Editing an antibody Fv against the 24 kDa subunit of bacterial NADH dehydrogenase

The starting antibody covered an acidic loop and the neighbouring faces of two helices on the 24 kDa subunit of bacterial NADH dehydrogenase (ubiquinone). All structures and binding effects described here were computed, and none was tested by experiment.

Target sequence: MVLKVCVGSACHIKGSEQVIQILQKCIKESDMEDRITLKASFCLGNCTEAVSVTVDDGEEVFSLSPQNTAEFFKNIMKKVI

Starting Fv: VH: QVQLVQSGAEVKKPGSSVKVSCKASGGTSTSNNFSWVRQAPGQGLEWMGWIVSIIDDTNYAQKFQGRVIITADESSNTAYMELNSLKSEDTAVYYCAKPGYEERGGKLISQGLAFGIWGQGTMVTVSS VL: DIVLTQTPLSLPVSLGDQASISCRSSQSLLDSKGNTFLHWYLQKPGQSPKLLIYKASNRASGVPDRFSGSGSGTDFTLKISRVEAEDLGVYFCSQTYDISSYTFGAGTKLELK

This is the structural model for those sequences.
């Protein structure tokens, strides 16, 4: 599974660094380093309200903040198969 | 190197409950990912469930769903396994286990969730 | 649940023999990243299990090189090139491919003839 986090200038201001740090901690502390890869990506100038994250290049775009990132990780961990 | 130390042996009556503790100590990088595995006398290994505290989540084997409760106390690095409505068939050694890592050239390499670290086991005997 | 079938269930040997233990999975244990989530443990009498091989073919730290694992997908083999007395016990295969339900094989007892 590949999680792509938008790091474009608009997303950086909205806390992409904090979201990435929380996701890295979740991957490490759940021992999912072999199953889940975290990558940065650029948005083509279309970051709106929070940090955009996609799963396996899927169409759904998740809107993350430092406050909801752990709950997001819990939900996507159930899909790692 | 991480060590897992479990609570002592217990003798229980049918219909009662047991709660086994597992304390992690030592080592440099321990996750809060604990699994419980049991082994009846002369039998194989049976995974019961895991807990991952950072995501506040547990996962139980279907056989134990509704009877097992796995909890953790992050401040003491201790996990607990409670098994309710005990039967004679629950007589077993109960192990806690954690995923292991290889250290290679100063890097930690995952063992794919394989249980690299095991507690000493706790004998639970259920008899009338 | 993913069923792991070990053969043989009992393997009588003489010291110095080669030994070979099979584990067959009811479904593939290979993920899209190329990792295989099949592991091997040795349990000596009165002891906790000990990890020998992880991800099909990787020896855990402190495991002698006479132990080797092979296979991918559904068919896996553990080999011991020269059995020593300390190798006697029960060998289990295990899978962590399905994180909702980890499973073990029934075990293979390596014992003296």
């Amino acid at each position: 599974m590949v999680l792509k986090v938008c790091v474009g200038s608009a997303c950086h201001i909205k806390g992409s660094e904090q979201v990435i740090q929380i996701l890295q901690k979740c991957i490490k502390e759940s021992d999912m380093e072999d199953r889940i890869t975290l990558k940065a990506s650029f948005c083509l100038g279309n970051c709106t309200e929070a940090v955009s994250v996609t799963v396996d290049d899927g169409e759904e775009v998740f809107s993350l903040s430092p406050q909801n990132t752990a709950e997001f990780f819990k939900n996507i961990m159930k899909k790692v198969i | 190197q991480v060590q897992l130390v479990q609570s002592g042996a217990e003798v229980k009556k049918p219909g009662s409950s047991v709660k086994v503790s597992c304390k992690a100590s030592g080592g440099t990088s321990t996750s809060n990912n604990f699994s419980w595995v049991r082994q009846a006398p002369g039998q194989g290994l049976e995974w019961m469930g895991w807990i991952v505290s950072i995501i506040d989540d547990t996962n139980y084997a279907q056989k134990f769903q509704g009877r097992v409760i796995i909890t953790a106390d992050e401040s003491s690095n201790t996990a607990y396994m409670e098994l309710n409505s005990l039967k004679s068939e629950d007589t077993a050694v109960y192990y806690c286990a954690k995923p292991g890592y290889e250290e290679r050239g100063g890097k930690l390499i995952s063992q794919g969730l394989a249980f690299g670290i095991w507690g000493q086991g706790t004998m639970v005997t259920v008899s009338s | 649940d993913i069923v792991l079938t070990q053969t043989p269930l009992s393997l009588p040997v003489s010291l110095g023999d080669q030994a070979s233990i099979s584990c067959r999975s009811s479904q593939s244990l290979l993920d899209s990243k190329g990792n295989t989530f099949l592991h091997w443990y040795l349990q000596k009498p009165g002891q906790s299990p000990k990890l020998l091989i992880y991800k099909a073919s990787n020896r855990a730290s402190g495991v002698p090189d006479r132990f080797s694992g092979s296979g991918s997908g559904t068919d896996f083999t553990l080999k011991i090139s020269r059995v020593e007395a300390e190798d006697l016990g029960v060998y289990f295969c295990s899978q962590t491919y399905d994180i909702s339900s980890y499973t073990f094989g029934a075990g293979t007892k390596l014992e003296l003839k």

The prefixes H: and L: mark the antibody's heavy and light chains, and target residues carry no prefix. Numbering is sequential along each chain and follows no antibody scheme.

In the starting model, CDR-H2 lay across the helices, with H:I54 against K25, C26 and E29, and H:I55 against F73, K74 and M77. CDR-H1 and CDR-H3 followed the stretch from E29 to D34, while the light chain gathered around D34 and R35. Each variant was built on and compared with the template, meaning the best design so far.

1. L:T96I scored below the starting design, which remained the template. The threonine in CDR-L3 had hydrogen-bonded to R35 through its backbone, and the variant could not be placed reliably on the target. Isoleucine has the same backbone atoms, so that contact alone did not explain the result.

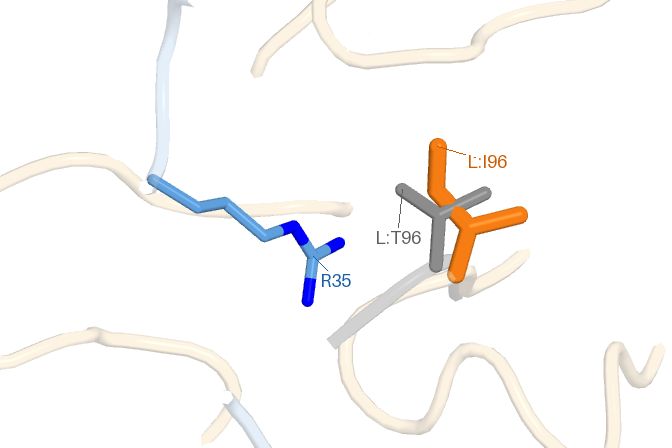
L:T96I beside R35, with the old side chain in gray, the new one in orange and the target in blue. Throughout, dashed lines are the polar contacts of just the one model drawn; the text goes by what most predictions agree on, which may be fewer bonds.

2. H:N33R made the modelled interaction much stronger, and the variant became the template. The arginine in CDR-H1 kept the hydrogen bond to the S30 backbone but gave up the one to D31. Next door, H:N32 gained hydrogen bonds to E29, and farther off H:D57 gained a salt bridge to K78, although L:D31 lost its bridge to R35. The benefit may have come from these surrounding adjustments, since the arginine itself found no new partner.

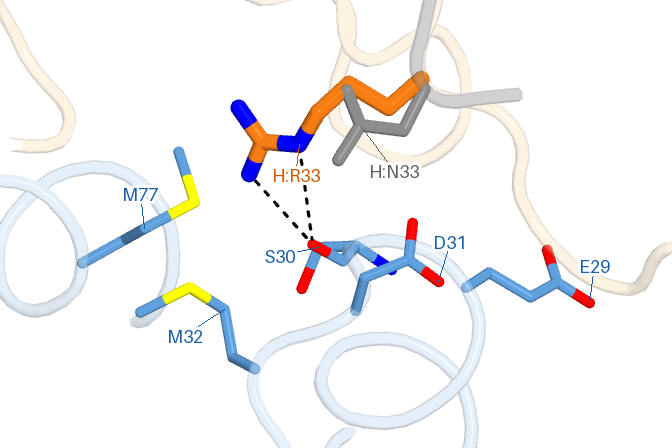
H:N33R with target residues E29, S30, D31, M32 and M77.

3. With H:N32G and H:V52I, the modelled interface improved, and both edits were carried forward. Glycine retained the backbone-to-backbone bond with E29 while losing asparagine's additional bond to it. In CDR-H2, isoleucine kept valine's contact with S30 and also reached M77, which H:W50 no longer touched. The L:D31 bridge to R35 returned. The extra carbon plausibly fitted the methionine better, but neither edit was tried alone.

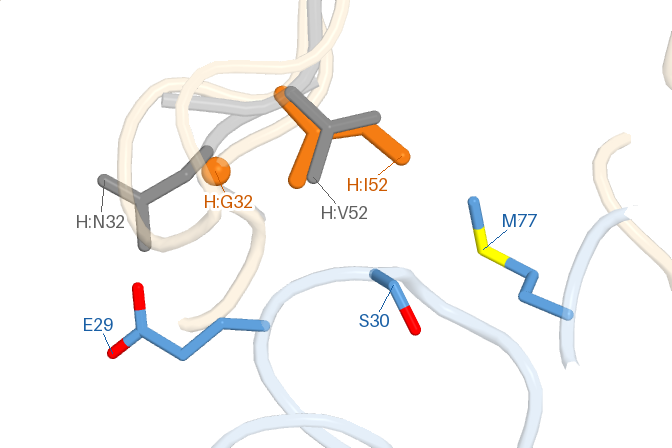
H:V52I and H:N32G with target residues E29, S30 and M77.

4. The pair H:I55M and H:G112A weakened the modelled interaction and was dropped. Methionine still met F73 but exchanged K74 and M77 for C26 and S30. Alanine in CDR-H3 preserved the backbone bond to D34 and also rested against that residue, while L:K55 lost its close fit there. Branched isoleucine may have suited the helix face better, though crowding at D34 could also have contributed.

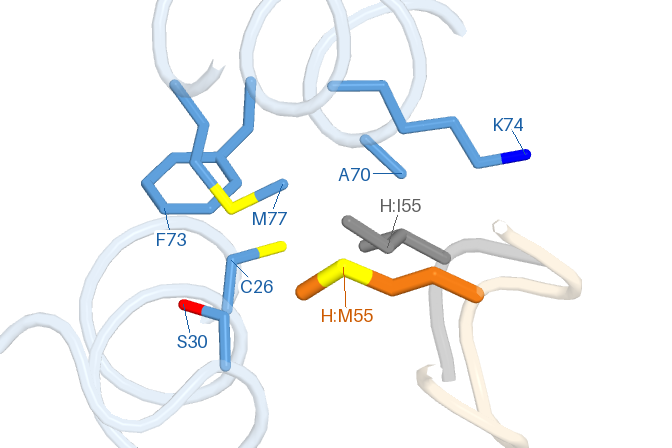
H:I55M among target residues C26, S30, F73, K74 and M77.

5. Combining L:F37A with L:K55L gave a variant that scored far below the template. Phenylalanine had lain against D34 and R35, and lysine had formed a salt bridge with D34. Neither replacement kept a lasting hold on the target, and the antibody shifted. New heavy-chain salt bridges to D31 and K25 apparently could not make up for removing both the aromatic cover and the countercharge at D34.

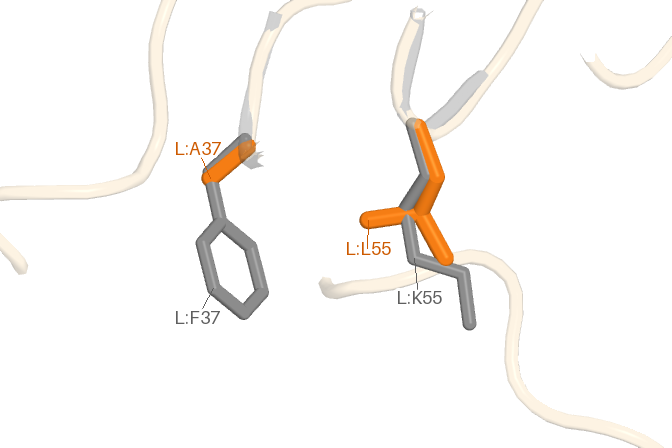
L:F37A and L:K55L, with the old binder laid onto the new pose and no target residue near enough to draw.

6. After H:D57E, the modelled interface deteriorated sharply. Aspartate had rested against K74 and paired with K78, whereas the longer glutamate formed salt bridges with both lysines. However, the close fit against K74 disappeared, and L:D31 lost its contacts with R35. An added bridge between flexible side chains was perhaps worth less than those losses, and the template kept aspartate.

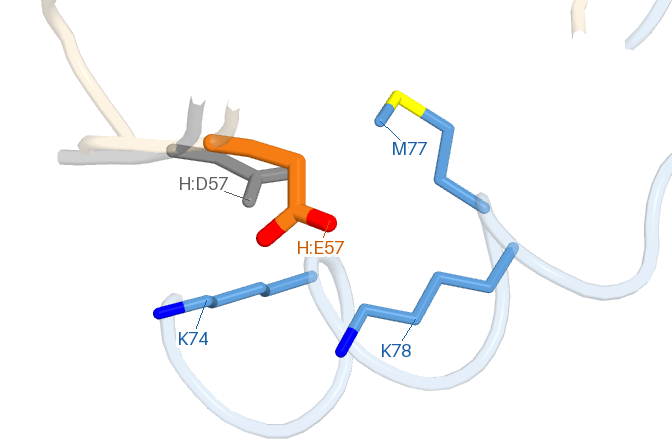
H:D57E beside target residues K74, M77 and K78.

7. L:N35K together with L:I99F left the modelled interaction essentially unchanged, and neither edit was kept. Lysine replaced a hydrogen bond to the D34 backbone with a salt bridge and close contact to the same residue. Phenylalanine added V80 to isoleucine's contacts with M32 and M77. Meanwhile, L:K33 lost contacts with E33 and D34, which may have cancelled the gains.

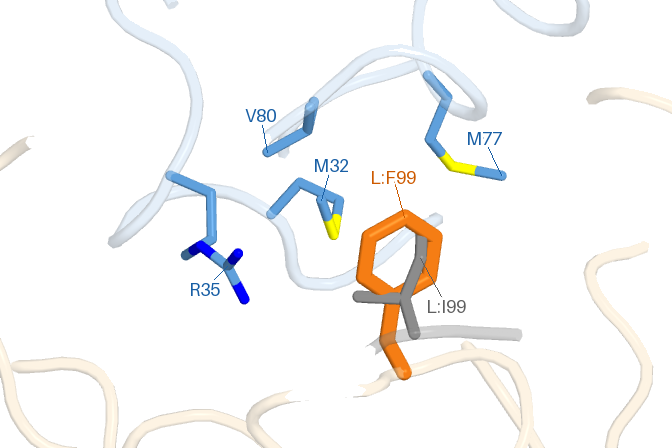
L:I99F with target residues M32, R35, M77 and V80.

8. The variant carrying H:G112K and L:T96W scored far below the template. Glycine's backbone bond to D34 vanished, and the lysine lay against E33 without forming a salt bridge. Tryptophan reached M32 and made a backbone bond to R35, which threonine had only grazed in this template. CDR-H1 also rearranged its contacts. Two much larger side chains probably disturbed the fit around the loop, but their shares could not be separated.

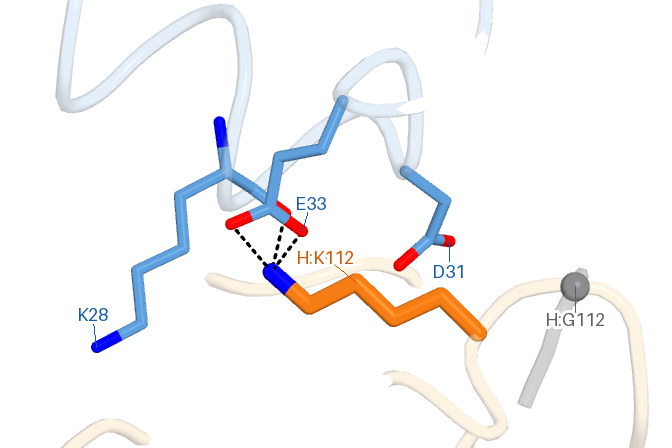
H:G112K near target residues K28, D31 and E33, with the old binder laid onto the new pose.

9. H:I55A and L:D31R made the modelled interaction much weaker. No dependable placement emerged, so the new contacts were unknown. Alanine would be expected to cover less of F73, K74 and M77 than isoleucine had, while arginine put a positive charge where aspartate had paired with R35. Either change could have been costly.

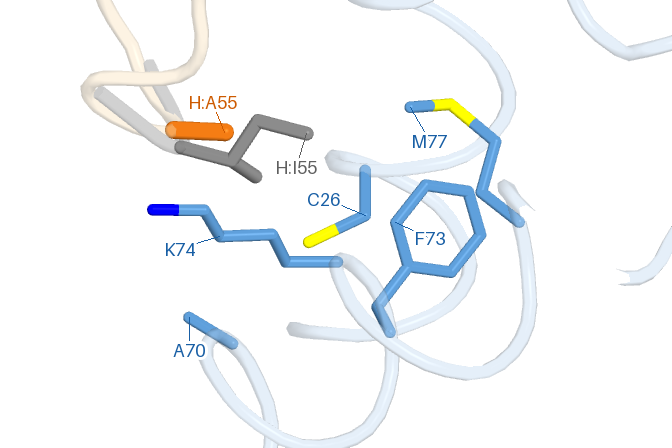
H:I55A near target residues F73, K74 and M77, with the variant laid onto the earlier pose.

10. With H:L113Y and L:Y97I, the modelled interface deteriorated greatly. Leucine had sat against D31, and the light-chain tyrosine had touched I81 while bonding to R35 through its backbone. The variant's position on the target was uncertain, leaving crowding near D31 and loss of the aromatic contact as possible explanations only.

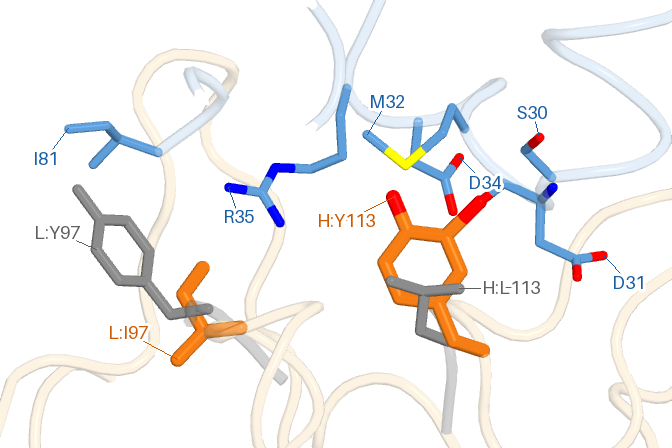
H:L113Y and L:Y97I with target residues including D31, R35 and I81.

11. H:I54M plus L:K55P scored far below the template. The antibody shifted, and methionine met E17, I20, Q21 and Q24 in place of isoleucine's K25 and E29. Proline could not supply lysine's salt bridge to D34, and the bonds from H:S110 and H:G112 to D34 went too. As in variant 5, removing L:K55 accompanied a changed pose, suggesting an anchoring role, although both variants held a second edit.

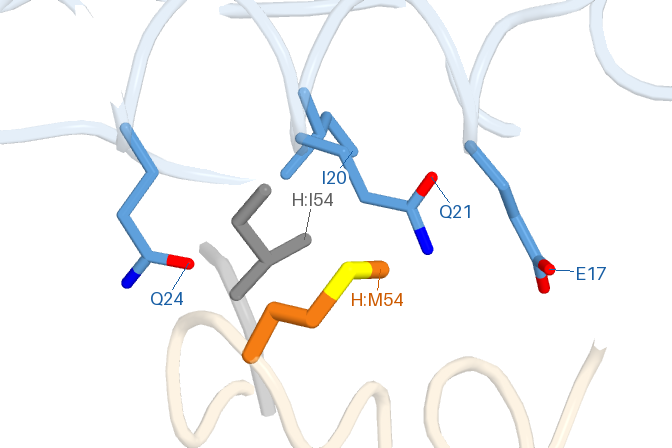
H:I54M with target residues E17, I20, Q21 and Q24, with the old binder laid onto the new pose.

12. Introducing H:S110D and L:D31N greatly weakened the modelled interaction, and the binding orientation was left unresolved. Serine had hydrogen-bonded to D34, so an aspartate there may have been repelled. Neutral asparagine, for its part, could not reproduce the salt bridge to R35.

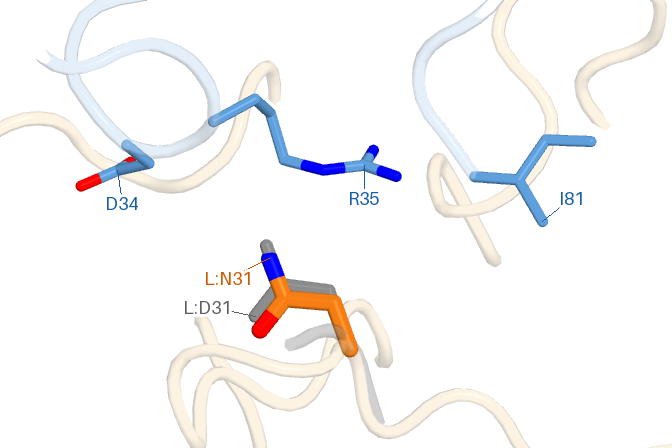
L:D31N near target residues D34, R35 and I81, with the variant laid onto the earlier pose.

13. H:R33N with H:Y101R scored above the template and replaced it. Tyrosine in CDR-H3 had touched and hydrogen-bonded to D31 and E33. Arginine formed salt bridges with both and also bonded to the K28 backbone. The restored H:N33 kept the S30 bond and regained D31, although other CDR-H1 contacts were lost. Since arginine at H:33 had helped in variant 2, the positive charge may simply have been better placed at H:101, but the edits were not isolated here.

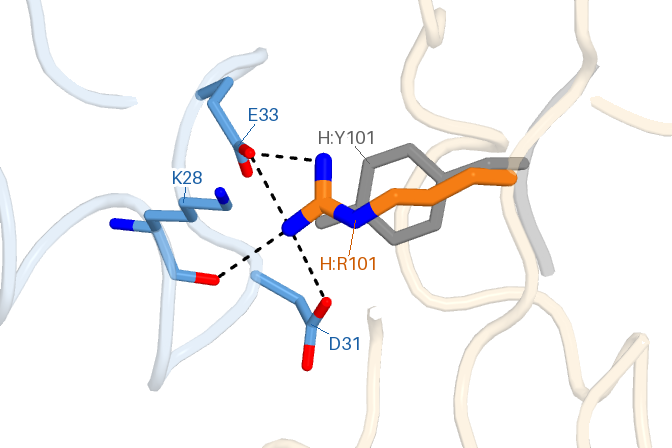
H:Y101R with target residues K28, D31 and E33.

14. H:P99M and H:R101P caused a large deterioration in the modelled interface. Methionine did not maintain the contact that H:P99 had made with D31. The new proline touched E29 and D31 but offered neither arginine's salt bridges nor its bond to K28, and H:N33 lost its bonds to S30 and D31. Lost charge pairing was a likely cause, possibly compounded by a reshaped CDR-H3.

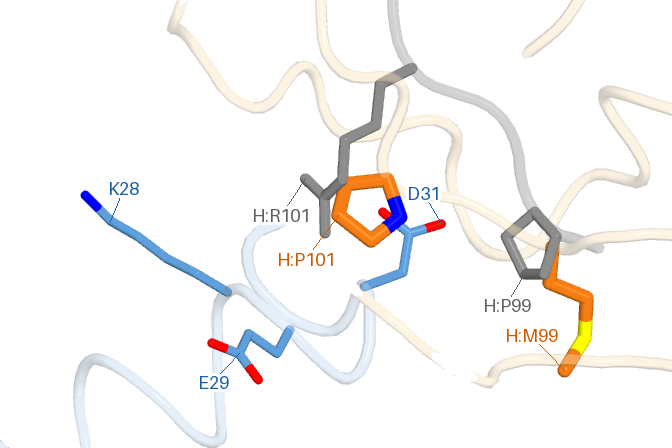
H:R101P and H:P99M near target residues K28, E29 and D31, with the old binder laid onto the new pose.

15. With H:I52Y and H:S110D, the modelled interaction became much weaker, and the template stood. The variant had no trustworthy bound arrangement. Tyrosine may have been too large for isoleucine's place against S30 and M77, and aspartate again replaced a hydrogen-bond partner of D34 with a like charge. Both variants containing H:S110D fared badly, though neither tested it alone.

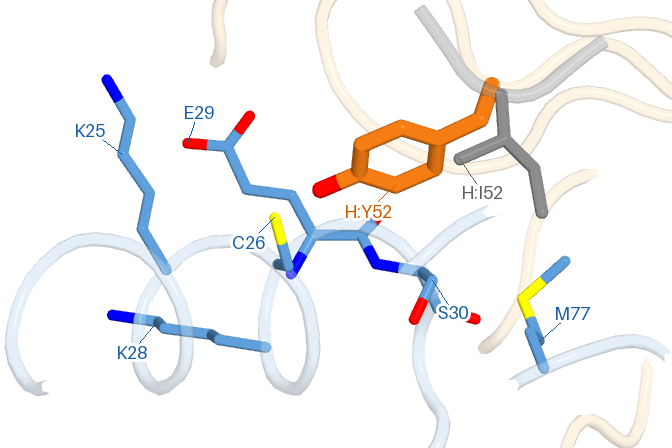
H:I52Y near target residues including E29, S30 and M77, with the variant laid onto the earlier pose.

The best design was variant 13, which differed from the start by H:N32G, H:V52I and H:Y101R. It scored far above the starting design, and its interface was predicted with confidence.

Final Fv: VH: QVQLVQSGAEVKKPGSSVKVSCKASGGTSTSGNFSWVRQAPGQGLEWMGWIISIIDDTNYAQKFQGRVIITADESSNTAYMELNSLKSEDTAVYYCAKPGREERGGKLISQGLAFGIWGQGTMVTVSS VL: DIVLTQTPLSLPVSLGDQASISCRSSQSLLDSKGNTFLHWYLQKPGQSPKLLIYKASNRASGVPDRFSGSGSGTDFTLKISRVEAEDLGVYFCSQTYDISSYTFGAGTKLELK

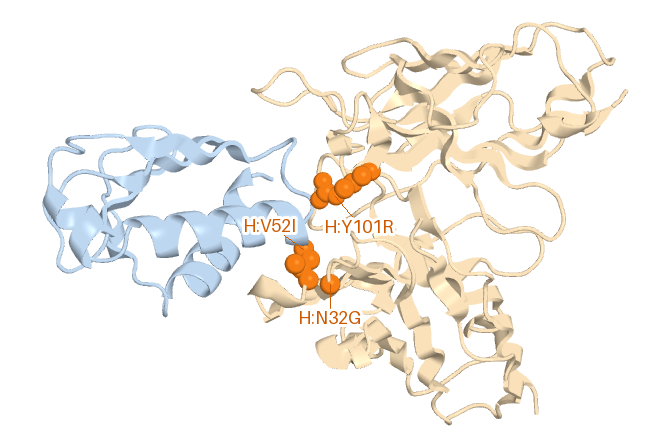
The final complex, with the target in pale blue, the binder in pale orange and side chains that differ from the start as orange spheres.

Against this target, the predictions favored matching the loop's charges at specific positions: arginine at H:101 for D31 and E33, lysine at L:55 for D34, and aspartate at L:31 for R35. Around these, the best model used neutral hydrogen-bond partners at H:33 and H:110, glycine at H:112, and an aromatic ring at L:37 over D34 and R35. On the helices, the predictions favored branched hydrophobic side chains, with isoleucines at H:52, H:54 and H:55, and a short aspartate at H:57 beside K74.

Single edits argued against glutamate at H:57 and isoleucine at L:96. Paired edits suggested, less directly, avoiding negative charge beside D34, removal of the loop's countercharges, and much bulkier residues at H:52, H:112 or H:113. An extra salt bridge was not enough by itself to strengthen predicted binding, so each one had to be weighed against the contacts lost elsewhere.